The target is an AbrB/MazE/SpoVT family DNA-binding domain-containing protein from Microbacterium.

Target sequence, possibly a single domain: MSGLLVHGPRMIGARRQLSIPRRVLVSAGIEVPGRVRFEVAEGVVCVRRAEEGEEGAQMVSKVGQLVTPPWVMQTLGVGVGGAIYARPRADAVVEVLAGSRLQFELEGAA

Starting binder: DDDERYRLRISLRDDPADSAVFTITAAQARAVRELLAGKGRPDALNGEPLRATVNGRERTARLEFEGDFLSIIILN

Computed backbone of the complex, before any changes:
């Protein structure tokens, strides 16, 4: 089994566009192009596969482009030009993380 | 010196339990330093399986850099 733990950074565009690479979406079980929506689950912002007719749904393009609602940006504390990381989960869900949440440390010999 | 192992920690700032720690070689550590400094080639680490602890669980994983994107791929 293969999956992605964290992918990014991606910057939110001037028209609130965000690209989550196709590979990340597909690894989580989200078909692209396809219907998705943003939601908050257990305090975490996610993108998930949307059902037909579901309110708030949008199309994600086959290259992974979608529009970031203002409430998502407010919840994450990021603005236009802000960095986002994507974290695929099981069950057709991709978690969306503010870039400030990630730290990279290279530690000495163990 | 080539026998030394290094740890690469990738973590969430406000959630220390949500982290991935990789044990890497000195050569891999050098490649990571170059990538983080913006000078390295991403494919230096691509496709090589690594032992990792991901959220407290032992995994085999792969680091991939594609342009300015970092991906961590779980293999088991």
């Amino acid at each position: 089994m293969s999956g992605l733990l964290v992918h990014g950074p991606r910057m939110i565009g001037a028209r609130r566009q965000l690209s989550i690479p196709r590979r990340v979406l597909v690894s989580a079980g989200i078909e692209v192009p396809g219907r998705v929506r943003f939601e908050v689950a257990e305090g975490v912002v996610c993108v998930r596969r949307a059902e037909e007719g579901e309110e708030g749904a949008q199309m994600v393009s086959k290259v992974g482009q979608l529009v970031t609602p203002p409430w998502v940006m407010q919840t994450l504390g990021v603005g236009v030009g802000g960095a986002i990381y994507a974290r695929p989960r099981a069950d057709a869900v991709v978690e969306v993380l503010a870039g400030s949440r990630l730290q990279f440390e290279l530690e000495g010999a163990a | 010196d080539d026998d030394e192992r290094y740890r690469l920690r990738i973590s969430l700032r406000d959630d220390p339990a949500d982290s991935a720690v990789f044990t890497i070689t000195a050569a891999q550590a050098r490649a990571v330093r170059e990538l983080l400094a913006g000078k390295g080639r991403p494919d230096a680490l691509n496709g090589e399986p690594l032992r990792a602890t991901v959220n407290g669980r032992e995994r085999t994983a792969r680091l991939e850099f594609e342009g300015d994107f970092l991906s961590i791929i779980i293999l088991n």

All structures here were computed, so every effect on binding is a prediction rather than a measurement.

The first variant, A20F, left predicted binding essentially unchanged. Alanine in the binder's second strand had made no steady contact with the target, whereas the phenylalanine ring reached target L5. That added hydrophobic contact brought no evident benefit, and the starting design was kept.

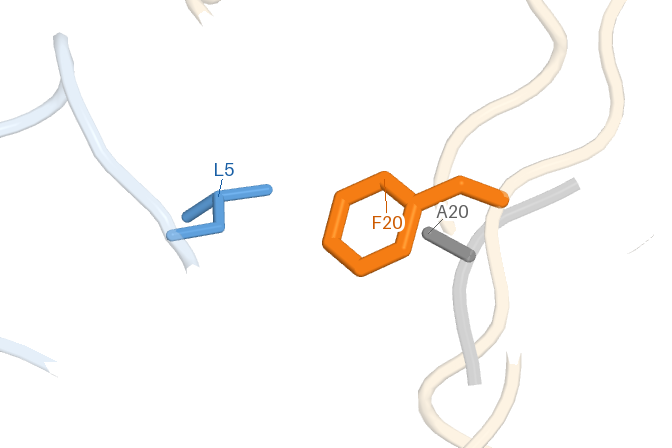
A20F beside target L5, with the old side chain in gray, the new one in orange and target residues in blue. These views use one predicted model apiece and draw its polar contacts as dashes; only those that persist from model to model count as bonds in the text.

I74Q was predicted to strengthen binding greatly. Isoleucine in the binder's fifth strand had only grazed target M1, S2 and G3, while glutamine lay against target L5. Elsewhere, binder V54 met target G3, binder F69 met target P9, and binder R13 gained a hydrogen bond to the backbone of target L102. The longer, unbranched start of the glutamine side chain may have let the target's N-terminal stretch settle more closely along the binder. This became the best design so far.

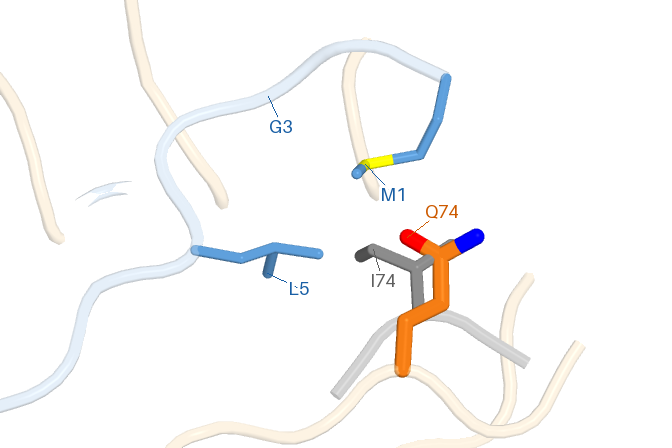
I74Q with target M1, G3 and L5.

A20G/L36I/E66K was disfavored by the calculation. In the binder's helix, isoleucine at 36 still packed against target F104, as leucine had. Glycine at 20 gave up a faint contact with target L4, and lysine at 66 gave up one with target R23. Glycine tends to destabilize strands, and lysine may have been unwelcome near an arginine, but the three effects could not be separated. None of the substitutions was retained.

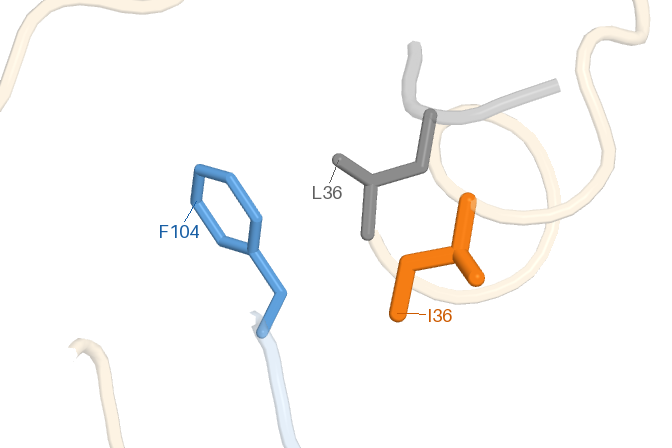
L36I next to target F104.

D18G/A29L/S71A also gave a poorer predicted binder than the I74Q design. Leucine at binder position 29 made fuller contact with target L106 than alanine had. However, glycine in the loop at 18 lost the salt bridge to target R87, and alanine in the fifth strand at 71 lost the hydrogen bonds to target H7 and R23, although it still touched H7. Binder D15 took over the pairing with R87. The polar losses plausibly outweighed the added packing, and the variant was dropped.

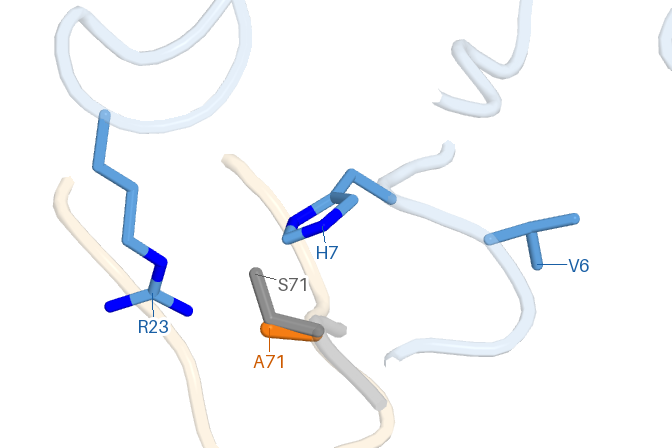
S71A with target V6, H7 and R23.

With P42V/F69S/L70F, the modelled interface improved markedly. Leucine at 70, in the binder's fifth strand, had formed a backbone hydrogen bond with target G8. Phenylalanine kept it, added a hydrogen bond from its backbone to target H7, and packed against target G8, Y85 and F104. Next door, binder F69 had spread across target H7 through R10 and P21; the smaller serine touched G8 and hydrogen-bonded to the backbone of P9. Binder position 42, in a loop, had no steady target contact with either residue.

An aromatic ring at 70 may suit the target's two nearby aromatic side chains, with serine supplying a polar link beside it, though no substitution was tested alone. All three joined I74Q in the best design so far.

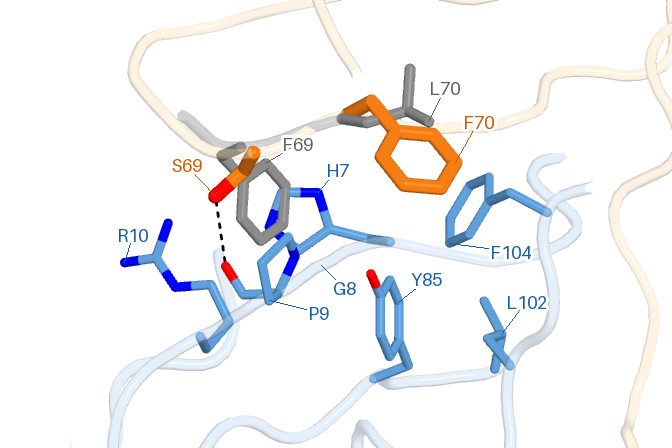
L70F and F69S with target H7, G8, P9, R10, Y85, L102 and F104.

T23I was predicted to weaken binding considerably. Neither threonine nor isoleucine at this second-strand position of the binder made steady contact with the target. Binder V32 lost its contact with target L106 while binder L8 gained one, and the backbone hydrogen bond between binder N76 and target M1 disappeared. The contacts offered no direct explanation for so large a loss, and threonine stayed.

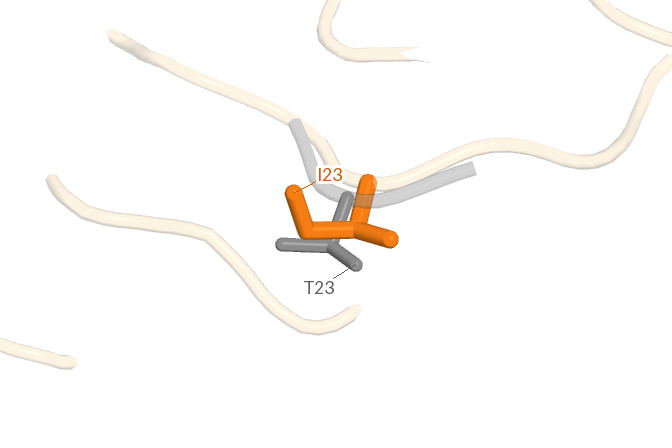
T23I, with no target residue close enough to be drawn.

Predicted binding was sharply reduced by L12D. Leucine in the binder's first strand had rested against target R101, and aspartate kept that contact while adding a salt bridge. Meanwhile, binder R9 stopped packing against target E105, binder V54 left target L5, and binder N76 lost its bond to target M1. A charge pays a price for shedding water, and aspartate forms strands poorly, so the new ion pair may not have made up for removing leucine. The substitution was discarded.

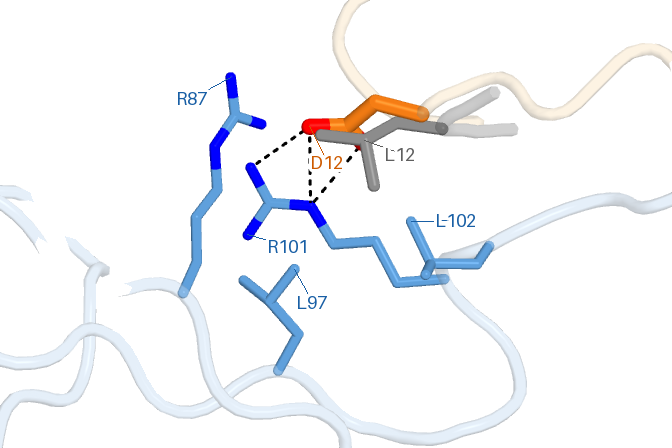
L12D with target R87, L97, R101 and L102.

S11A/L12D/D68R was a poorer predicted binder than the best design so far. Binder D12 now formed salt bridges with both target R87 and R101. Alanine at 11 preserved the backbone hydrogen bond to target Q103, which needs no serine hydroxyl, and loop position 68 only brushed target P9 as either aspartate or arginine. The loss was smaller than with L12D alone, but pairing with both arginines still did not match the leucine design, which was kept.

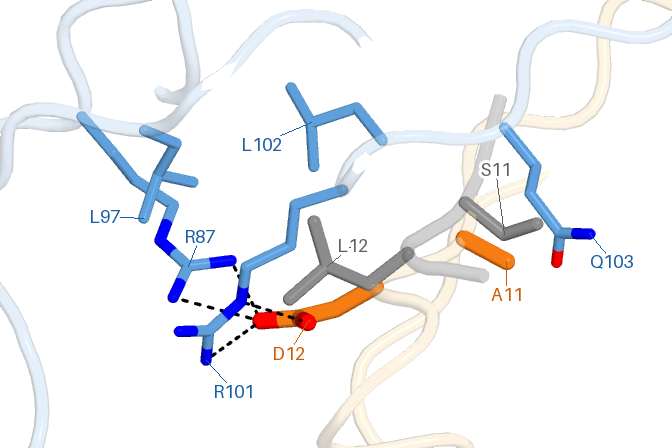
L12D and S11A with target R87, L97, R101, L102 and Q103.

The calculation strongly disfavored I10V/S11A/D14E. Each substituted binder residue kept its partner: valine at 10 packed against target F104, alanine at 11 bonded through its backbone to target Q103, and glutamate at 14 paired with target R101. Yet packing was lost between binder R9 and target E105, binder V32 and target L106, and binder F70 and target G8. Small changes in side-chain length may have shifted the fit, although this variant could not show which mattered. It was set aside.

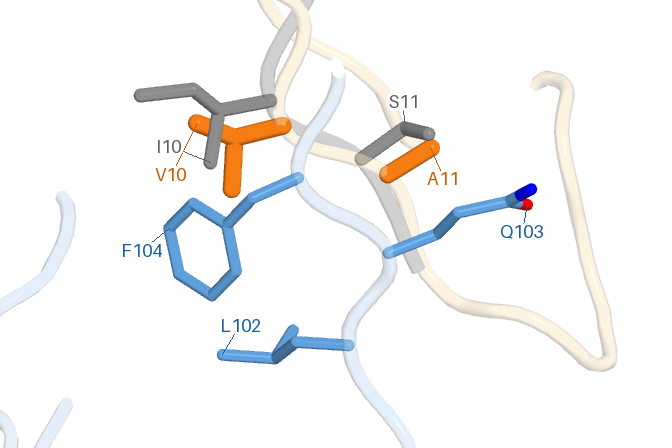
I10V and S11A with target L102, Q103 and F104.

D14E on its own was predicted to weaken binding substantially, so it too was dropped. The salt bridge from this binder loop to target R101 survived. Farther along the interface, binder R7 gained a salt bridge to target E107, while binder R9 lost one to target E105 and binder V32 again left target L106. Because the charge was unchanged, glutamate's extra methylene may have disturbed the loop's geometry. This substitution could by itself have accounted for the preceding result.

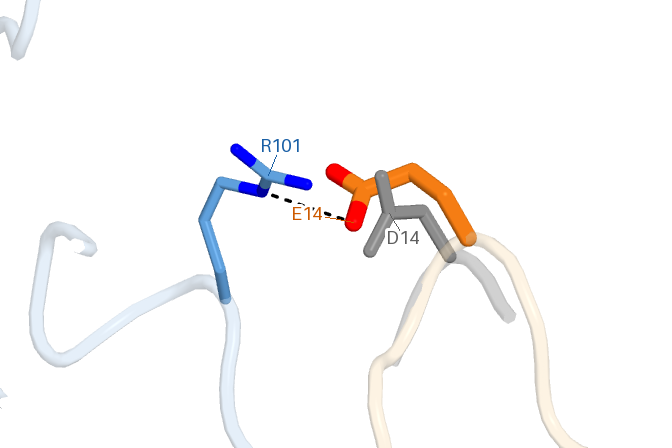
D14E beside target R101.

The modelled interface deteriorated greatly with I10V/D14E/D68R. Binder V10 reached target L4 as well as F104, binder E14 still paired with target R101, and binder R68 made only the glancing contact with target P9 that aspartate had made. Binder F70, however, no longer packed against target G8 or Y85. The result agreed with the other D14E variants and said little about the two accompanying substitutions. Nothing was carried forward.

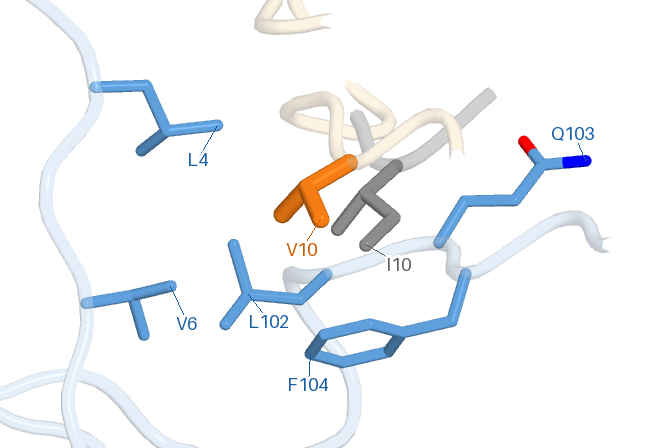
I10V with target L4, V6, L102, Q103 and F104.

S11A/L12D/V21T produced a much poorer predicted binder. Aspartate at binder position 12 again formed a salt bridge with target R101, but no longer packed against it as leucine had. Alanine at 11 held the backbone bond to target Q103, and second-strand position 21 had no steady target contact before or after. As in both earlier L12D variants, binder R9 lost its packing against target E105, suggesting that aspartate unsettled the first strand. The best design so far stood.

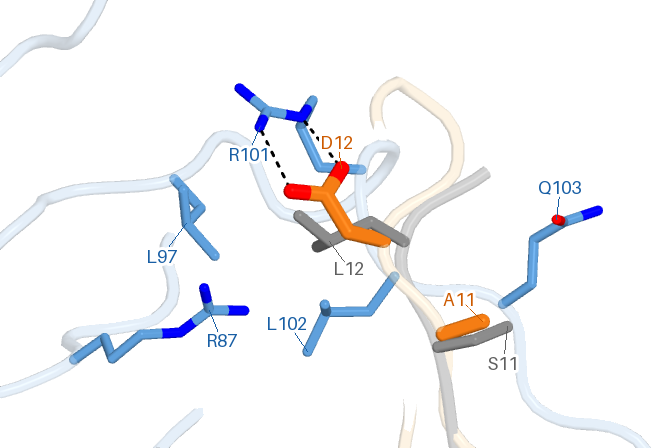
L12D and S11A with target R87, L97, R101, L102 and Q103.

For L36F/E66R/S69P, predicted binding was greatly reduced. The binder shifted on the target, and proline at 69 barely reached target F104, having lost serine's contact with target G8 and hydrogen bond to P9. Binder F36 still packed against F104, and position 66 remained without a steady partner. The salt bridges from binder R9 to target E105 and from binder E64 to target R23 also broke. Proline lacks a backbone NH and may have distorted the fifth strand, though the bulkier residue at 36 or the charge reversal at 66 could have contributed. The variant was rejected.

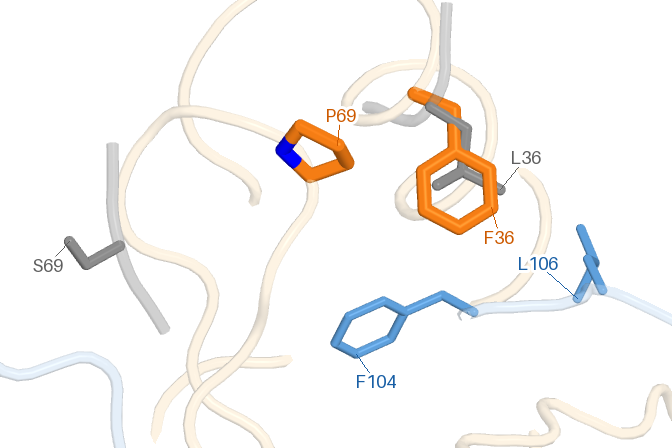
S69P and L36F with target F104 and L106, the old binder laid onto the new pose.

E4A was disfavored by the calculation, and glutamate was retained. In the binder's N-terminal loop, E4 had made no steady target contact, and alanine only grazed target A109. These contacts did not explain the decline.

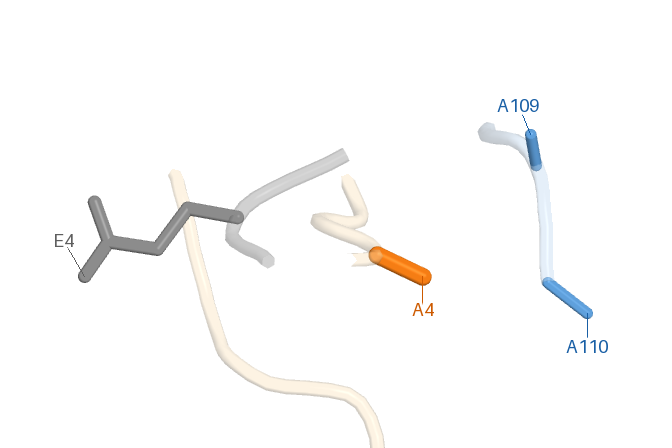
E4A with target A109 and A110, the old binder laid onto the new pose.

R33E made no appreciable difference to predicted binding. Both side chains at this position in the binder's helix packed against target L106, presumably through their aliphatic portions, which would explain why reversing the charge was tolerated. Binder R9 lost its salt bridge to target E105 without an evident overall cost. Arginine stayed in place.

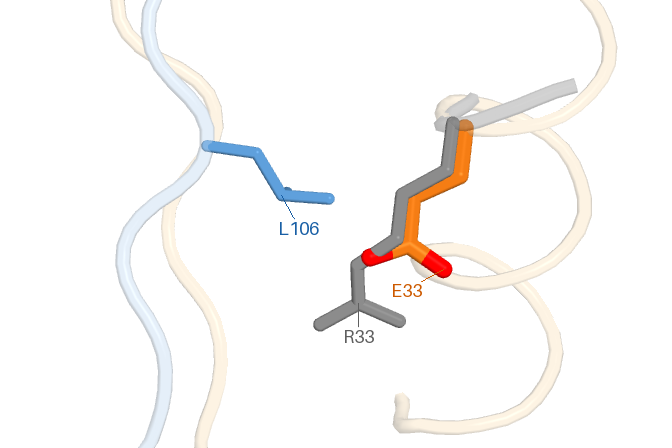
R33E beside target L106.

With R5N, predicted binding was about the same. Arginine in the binder's N-terminal loop had lain against target A109, whereas the shorter asparagine lightly touched target E107, G108 and A109. This contact at the target's tail apparently contributed little, and the substitution was not adopted.

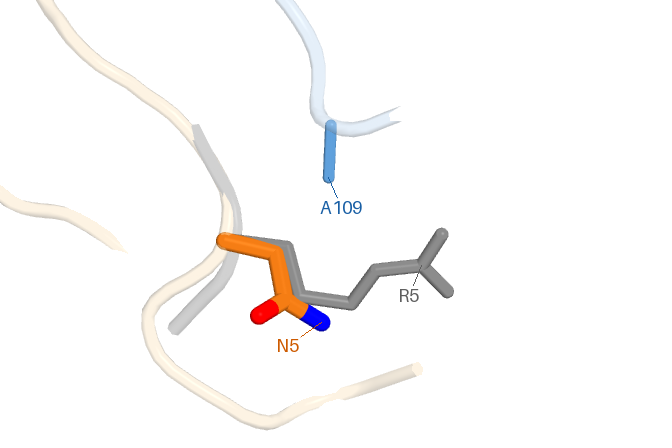
R5N beside target A109.

The best design overall was P42V/F69S/L70F/I74Q, a far better predicted binder than the starting design, with a confidently modelled interface.

Its sequence: DDDERYRLRISLRDDPADSAVFTITAAQARAVRELLAGKGRVDALNGEPLRATVNGRERTARLEFEGDSFSIIQLN

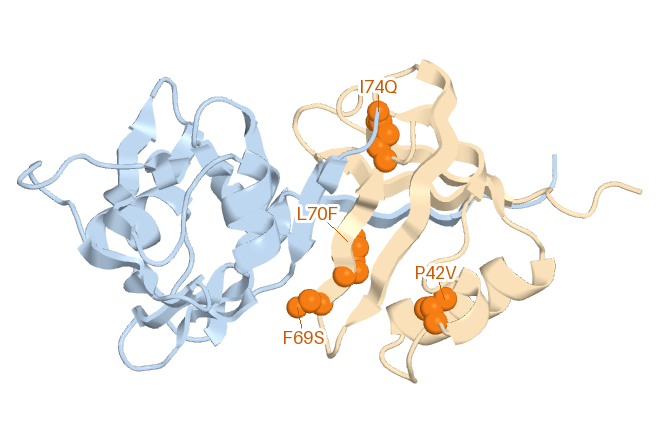
The whole final complex, with the target in pale blue, the binder in pale orange and the side chains that differ from the start as orange spheres.

For this target, the predictions favor a binder that pairs backbone to backbone with both ends of the target chain. Binder R7, R9, S11 and R13 ran along target E107, E105, Q103 and R101, while binder F70, I72, Q74 and N76 followed the target from G8 back to M1. Glutamine at binder position 74, against target L5, was the one substitution that improved predicted binding alone. An aromatic residue at 70, facing target Y85 and F104, and a small polar one at 69 were favored as a set with V42.

The modelled interface also placed hydrophobic binder residues I10 and L36 against target F104, and A29 and V32 against target L106. The target's arginines were met by binder D14 at R101, D18 at R87 and E64 at R23, with binder S71 hydrogen-bonding to target H7 and R23. Binder positions 5, 20 and 33 tolerated the single substitutions tried.

The predictions favor keeping leucine at binder position 12 and the short aspartate at 14, along with T23 and E4 despite their lack of steady target contacts. They argue against L12D and D14E and, less certainly because these came in combinations, against proline at 69 or removing the polar groups at 18 and 71. An added salt bridge or hydrophobic contact was not in itself enough to improve predicted binding.